Questions at the surface of a bacterial Nmd3 N-terminal domain-containing protein

How does a small helical protein hold a surface that is greasy in one spot and charged in the next? That is the problem here. The target is an Nmd3 N-terminal domain-containing protein from Bacteria. At the chosen site its aromatic residues F82 and Y162 sit among acids such as D76, E119 and E123 and bases such as K77, K121 and R164. A binder needs nonpolar side chains for the first group and suitably charged or polar ones for the rest, each in its proper place.

The target reads: MTQPSRKRGVEEKGQRTARSTDVYMSKDGMEVSYCTKCGVINRQKRWIMDPLELAQLKEDPSVGKIVCPACLKMQDKVPGGFLTLSGSYLGKHETEILELIKNTEEKSRNKNPLGRIMEIKQEGDVLTLLTTLDKLAEKLGKEIYKAHSGELNHQWSHGENYVRVNWKRDL

The binder is a minibinder of 75 residues with three helices. Helices 1 and 3 face the target, and helix 2 stays away from it. The starting design reads: QSEAYPDDYIRFMKQLRDPKNTAETLEKRYETFKANMERYIAQAPDPAVPRELLEIGTEQYKKQLAKVEEREALQ

Predicted complex (target, then binder):
Amino acid sequence: MTQPSRKRGVEEKGQRTARSTDVYMSKDGMEVSYCTKCGVINRQKRWIMDPLELAQLKEDPSVGKIVCPACLKMQDKVPGGFLTLSGSYLGKHETEILELIKNTEEKSRNKNPLGRIMEIKQEGDVLTLLTTLDKLAEKLGKEIYKAHSGELNHQWSHGENYVRVNWKRDL
Amino acid sequence: QSEAYPDDYIRFMKQLRDPKNTAETLEKRYETFKANMERYIAQAPDPAVPRELLEIGTEQYKKQLAKVEEREALQ
Repeated sequence: MTQPSRKRGVEEKGQRTARSTDVYMSKDGMEVSYCTKCGVINRQKRWIMDPLELAQLKEDPSVGKIVCPACLKMQDKVPGGFLTLSGSYLGKHETEILELIKNTEEKSRNKNPLGRIMEIKQEGDVLTLLTTLDKLAEKLGKEIYKAHSGELNHQWSHGENYVRVNWKRDL
Repeated sequence: QSEAYPDDYIRFMKQLRDPKNTAETLEKRYETFKANMERYIAQAPDPAVPRELLEIGTEQYKKQLAKVEEREALQ
């Protein structure tokens, strides 16, 4: 059996869609460019945030000016990940869980500045987050499961480059 | 069902950015998208979300169509 059992509280359905099919991640062909919205720098395949280098690049007219994949996804409201948190435990521990979410995003963003939380919305007793990258939603779900147990599942889209991550815990 | 609704929107928004689009393919894709979103709005207990998505999709469609039409005029 290739899926984790429910005794471990983690379930996965489907497979991740290849990133090469995500049109938001298309390359512009430039050696170096920066995002005019948020300032992330692209060098070939690597994205970094470096304010000192950005200042130098803004003075160079040969450097490309783009809108990065993360800003495009935020503009278009096209997430790579949906994270849903539910259950009676959530209301008693919401501050701890939100702090964990903030810290996890910060650490993830240091490694990949394209990974961002786009929206956090509470609808009744359910908390829903949208993320630009599927891997950020996965990481958030895994970190919450590690710290707070409960039940975690993933549902991969059929070729649309997004994941739905659901976490639930009741008292 | 909730998955089908976001899938239609996400698929359309990605289709808009296909570099192979012509003005004709964009217009056909937009009409399908608009019809689907109008159906979701009519059937939704709370239509605020599908209304927002229709507005975003329509705005982006107009931008992409303008780009394609400019490119075709230069050919």

Every structure and every outcome below was computed; none was measured in a laboratory. Each mutant is compared with the parent, meaning the best design so far.

Q: Take the binder's position 6, in helix 1, where the parent has a proline that only just reaches the target's R164. Does P to F at position 6 strengthen how the binder holds onto the target?
A: Yes, predicted binding strengthens, and F6 is carried into the new parent. The phenylalanine packs on the target's F82, Y162 and R164. The binder shifts a little, and its Y9 now packs on F82 too. Probably the large aromatic ring covers nonpolar surface that proline left open.

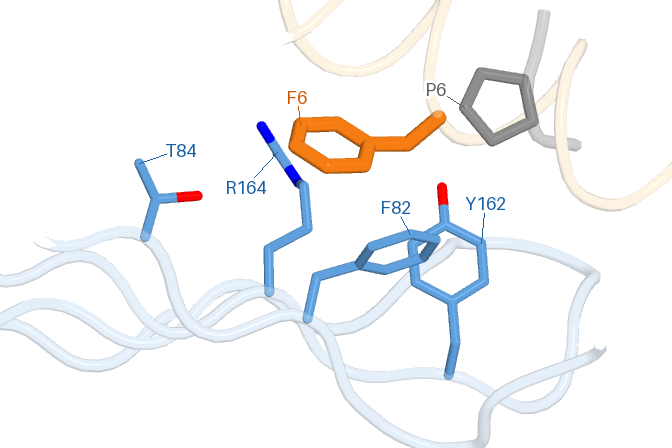
P to F at position 6, with the old side chain gray, the new one orange and the target's F82, T84, Y162 and R164 blue. Here and below, any dashes link polar atoms that lie close in one sampled model; the description keeps to bonds found in a majority of the models.

Q: Now three replacements together: R to Y at position 17, E to K at position 52 and L to F at position 53. In the parent, R17 forms a salt bridge with the target's D76 and also engages Y24. E52, in helix 3, packs on K121 and hydrogen-bonds to T128 and to the backbone of E123. L53 packs on F82. What do they do to the strength of the complex?
A: They weaken it, by prediction, so the parent stays. Y17 packs on D76 without a salt bridge, K52 pairs with E119 instead, and F53 still packs on F82. Losing the charge pair at D76 may contribute, but the three changes can't be separated.

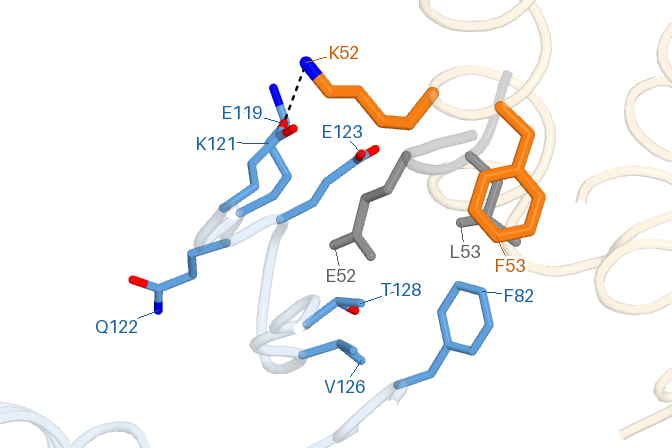
E to K at position 52 and L to F at position 53, near the target's F82, E119, K121, E123 and T128.

Q: What's the effect on binding, of F to L at position 6, V to A at position 49 and E to R at position 52? The parent's F6 packs on the target's F82, Y162 and R164, V49 sits at the edge of T84, V126 and T128, and E52 has the contacts just described.
A: Negative, as predicted, and the parent is kept. L6 reaches the same three residues, A49 packs on F82, and R52 packs on K121 while pairing with E119. Yet the binder's Y9 and I10 both lose their packing on F82. Leucine and alanine are smaller than what they replace, which may leave the nonpolar contact thinner.

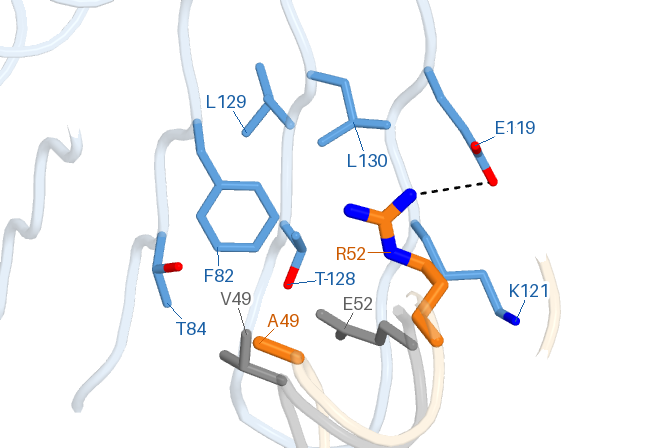
V to A at position 49 and E to R at position 52, near the target's F82, E119, K121 and T128.

Q: I'm deciding whether to order the mutant with E to L at position 70. This glutamate lies far along helix 3 and has no steady contact with the target. Does it bind better or worse than the parent?
A: Neither; the prediction is about the same, and the parent stays. L70 has no steady contact either, so there is little at the interface for the replacement to alter.

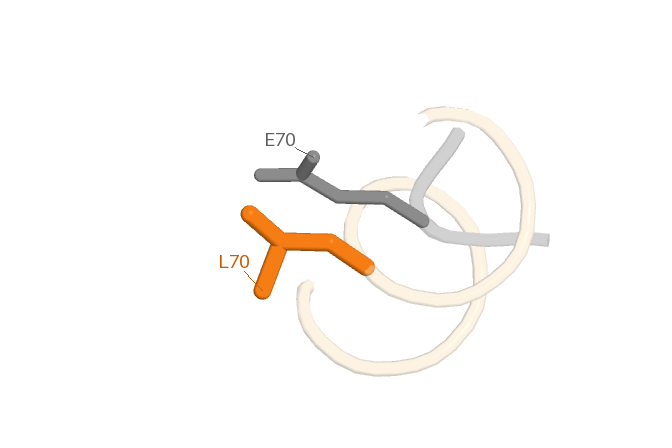
E to L at position 70, with no target residue close enough to be drawn.

Q: In helix 1, the parent's M13 packs on the target's K77. Does M to K at position 13 strengthen the hold?
A: No, predicted binding gets far weaker, and the parent stays. The model no longer places the binder reliably, so there are no new contacts to read. One likely reason is that a positive lysine is a poor neighbor for a positive K77.

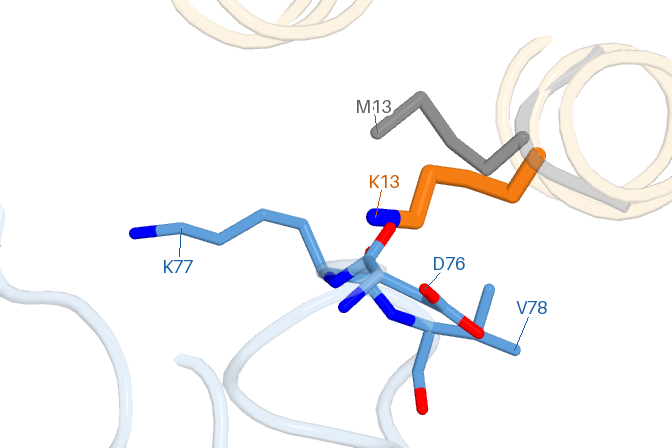
M to K at position 13, laid onto the parent's pose beside the target's D76, K77 and V78.

Q: Near the start of helix 1, the parent's E3 packs on the target's R164 and forms a salt bridge with it. What does E to Q at position 3 do to the strength of the complex?
A: Nothing notable, by prediction, and the parent stays. Q3 gives up the salt bridge but hydrogen-bonds to the target's Q155, Y162 and R164. The new polar contacts may make up for the lost charge pair.

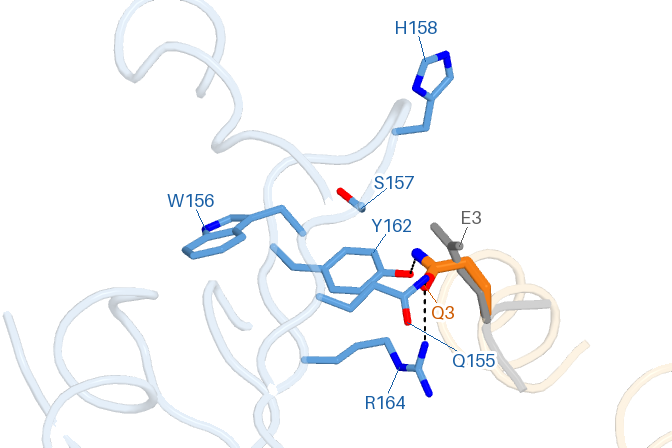
E to Q at position 3, near the target's Q155, Y162 and R164.

Q: Toward the far end of helix 3, the parent's Q60 hydrogen-bonds to the backbone of the target's Q75 and packs on K77. What's the effect of Q to W at position 60?
A: Negative; predicted binding drops, and the parent stays. W60 keeps both contacts and adds packing on D76, but the binder's L53 stops packing on F82. Perhaps the much larger side chain costs a nonpolar contact elsewhere.

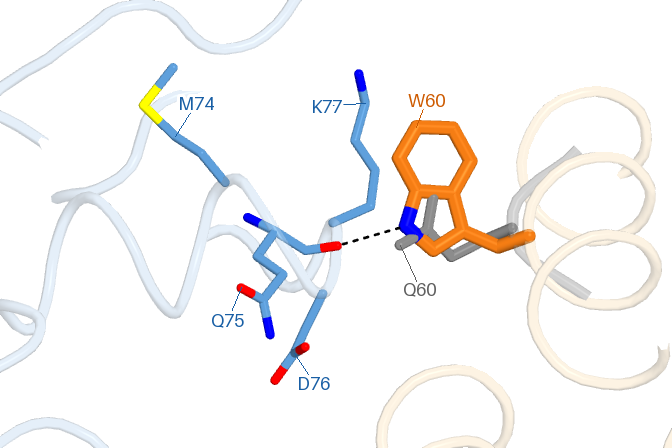
Q to W at position 60, near the target's Q75, D76 and K77.

Q: I'm deciding whether to order the mutant with Y to R at position 9, M to G at position 13 and R to Q at position 51. The parent's Y9 packs on the target's F82 and L130 and hydrogen-bonds to the backbone of K77. M13 packs on K77, and R51 forms a salt bridge with E123. Better or worse than the parent?
A: Worse; binding is predicted to drop a long way, and the parent stays. R9 still hydrogen-bonds to the target's backbone, at D76 and K77, but no longer packs on F82 or L130. G13 hardly meets the target, Q51 doesn't hold it steadily, and the binder shifts. The set removes nonpolar bulk and a charge pair together, so the blame can't be divided.

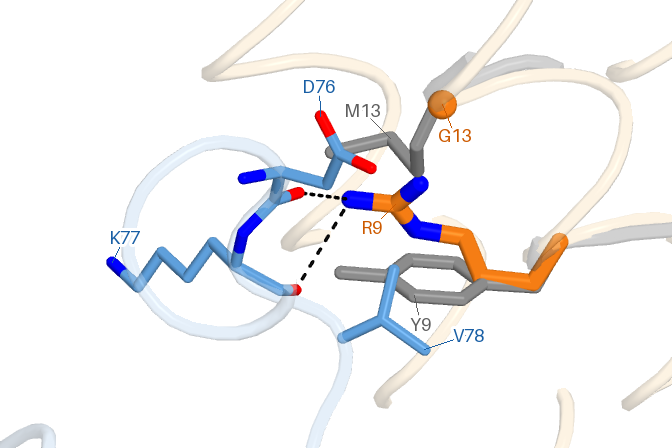
Y to R at position 9 and M to G at position 13, with the old binder laid onto the new pose near the target's D76, K77 and V78.

Q: The parent's I56, in helix 3, packs on the target's K77, E119, K121 and L130. Does I to A at position 56 strengthen the hold?
A: No, predicted binding gets far weaker, and the parent stays. A56 has no steady contact with the target. Alanine is probably too small to fill the place of isoleucine.

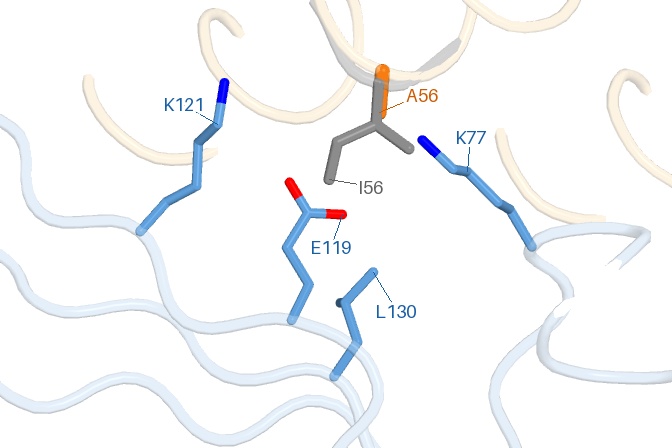
I to A at position 56, near the target's K77, E119, K121 and L130.

Q: What do R to Y at position 17, V to A at position 49 and L to V at position 53 do to the strength of the complex? The parent's R17 pairs with the target's D76 and engages Y24, V49 is only marginally in contact, and L53 packs on F82.
A: They weaken it greatly, by prediction, and the parent stays. Y17 packs on Y24 and hydrogen-bonds to D76, while A49 and V53 have no steady contact. The binder shifts, and its F6 loses Y162 and R164. Smaller side chains at 49 and 53 may leave F82 less well covered, though the set doesn't isolate either.

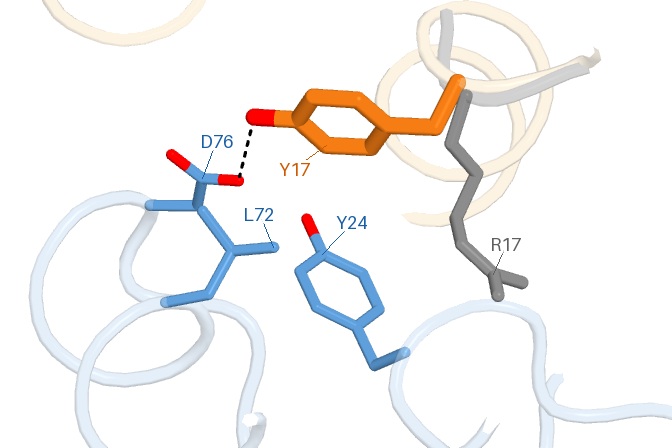
R to Y at position 17, with the old binder laid onto the new pose near the target's Y24, L72 and D76.

Q: What's the effect, of F to L at position 6, I to V at position 10 and A to K at position 48? The parent's F6 packs on the target's F82, Y162 and R164. I10 packs on P79, F82, E160 and Y162, and A48 packs on E123 and V126.
A: Negative, and strongly so in the prediction; the parent stays. L6 loses Y162, V10 loses P79 and F82, and K48 has no steady contact. Trimming two nonpolar side chains probably weakens the cover over the aromatic patch, but K48 came along with them.

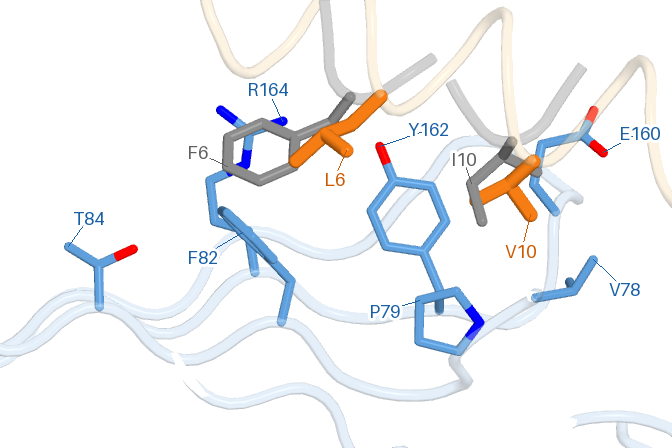
F to L at position 6 and I to V at position 10, near the target's P79, F82, E160, Y162 and R164.

Q: I'm deciding whether to order the mutant with E to K at position 3, Y to W at position 9 and M to R at position 13. The parent's E3 pairs with the target's R164, Y9 packs on F82 and L130, and M13 packs on K77. Better or worse?
A: Worse, and by a wide margin in the prediction; the parent stays. The binder lands elsewhere on the target, with K3 near E105 and R109, W9 on L98, and R13 paired with E94. Two new positive charges would face R164 and K77 at the old site, which may help explain the move.

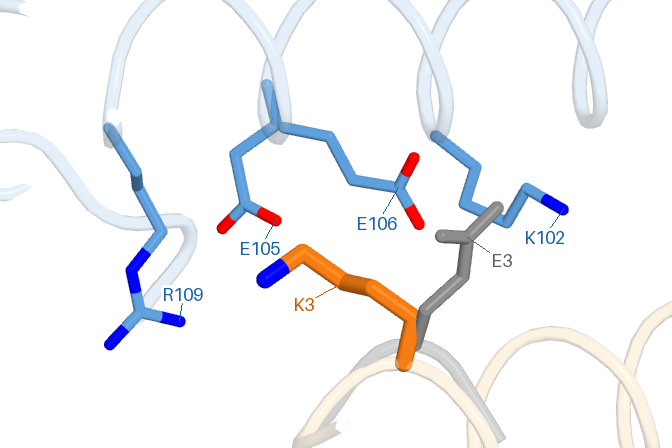
E to K at position 3, with the old binder laid onto the new pose near the target's K102, E105, E106 and R109.

Q: Does the set of S to P at position 2, D to E at position 7 and Y to W at position 9 strengthen the hold? The parent's S2 hydrogen-bonds to the target's R164. D7 hydrogen-bonds to Y162 through both its side chain and its backbone, and Y9 has the contacts already named.
A: No, predicted binding gets far weaker, and the parent stays. P2 has no steady contact, E7 keeps only a side-chain hydrogen bond to Y162, and W9 bonds to the backbone of D76 and K77 without packing on F82 or L130. The binder shifts, and F6 loses Y162 and R164. Which replacement matters most remains open.

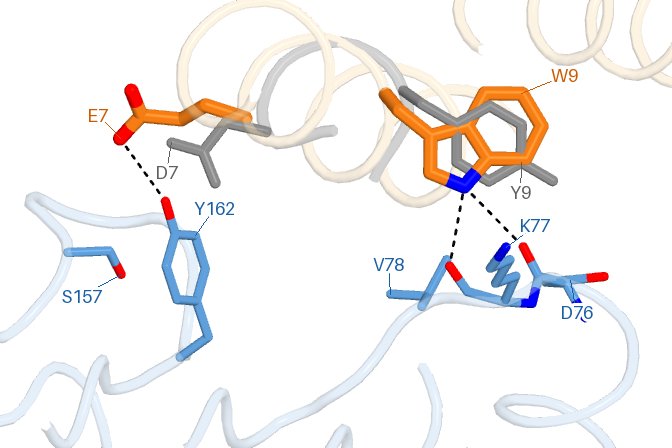
D to E at position 7 and Y to W at position 9, with the old binder laid onto the new pose near the target's D76, K77, S157 and Y162.

Q: What do E to K at position 27, M to F at position 37 and E to F at position 52 do to the strength of the complex? The parent's E27 and M37, in helix 2, have no steady contact with the target. E52 packs on K121 and hydrogen-bonds to T128 and the backbone of E123.
A: They strengthen it greatly, by prediction, and all three enter the new parent. K27 and F37 still don't touch the target, while F52 packs on E119, I120, K121 and T128. A large nonpolar ring probably suits this stretch, though the set doesn't prove that F52 alone is responsible.

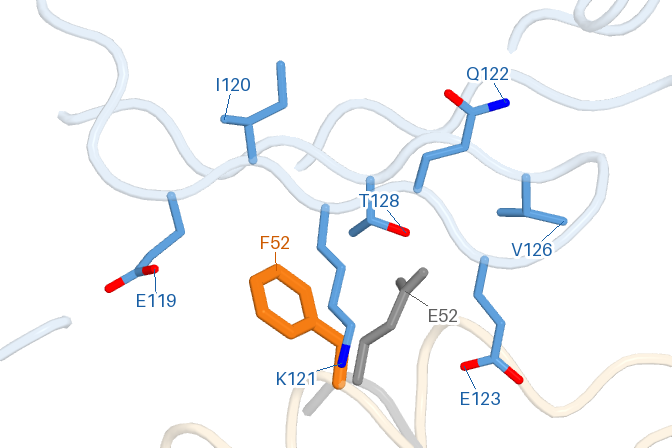
E to F at position 52, near the target's E119, I120, K121, E123 and T128.

Q: What's the effect, of A to W at position 48, F to L at position 52 and I to L at position 56? The parent's A48 packs on the target's E123 and V126, F52 on E119, I120, K121 and T128, and I56 on K77 and E119.
A: Negative; predicted binding drops, and the parent stays. W48 keeps its two contacts, L52 keeps only K121 and T128, and L56 keeps only E119. The binder's R51 also loses its salt bridge with E123. The smaller leucine at 52 may cover less of the strand, but the three changes are tangled together.

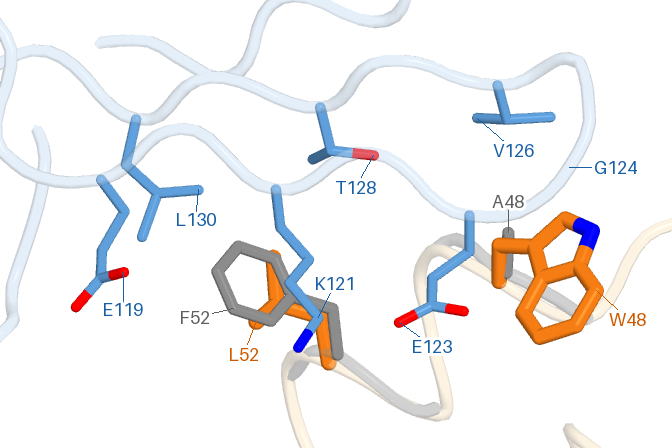
A to W at position 48 and F to L at position 52, near the target's E119, K121, E123, V126 and T128.

The best design is therefore the parent carrying F6, K27, F37 and F52, predicted to bind far better than the start. It reads: QSEAYFDDYIRFMKQLRDPKNTAETLKKRYETFKANFERYIAQAPDPAVPRFLLEIGTEQYKKQLAKVEEREALQ

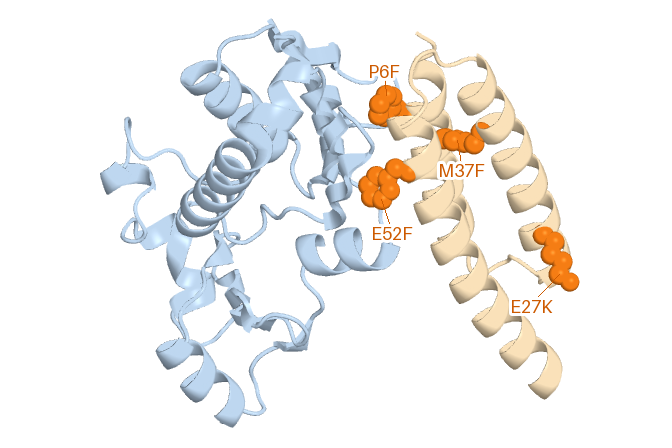
The whole final complex, target pale blue and binder pale orange, with the side chains that differ from the start as orange spheres.

So what does this target want from a binder? The predictions favor a nonpolar core on helix 1, with F6 and I10 on the target's F82 and Y162, and Y9 adding both packing and a hydrogen bond to the backbone of K77. On helix 3 they favor a large aromatic at 52 and isoleucine at 56, with L53 on F82. Around that core, charges should match: R17 with D76, R51 with E123, and a glutamate at 3 with R164, where glutamine is predicted to do about as well.

What should be avoided? The clearest warnings come from single replacements: lysine at 13, alanine at 56 and, less severely, tryptophan at 60. Others are only suspected, because they came in sets: leucine at 6, arginine or tryptophan at 9, valine at 10, tyrosine at 17, and lysine, arginine or leucine at 52. Position 70, away from the interface, appears free to vary.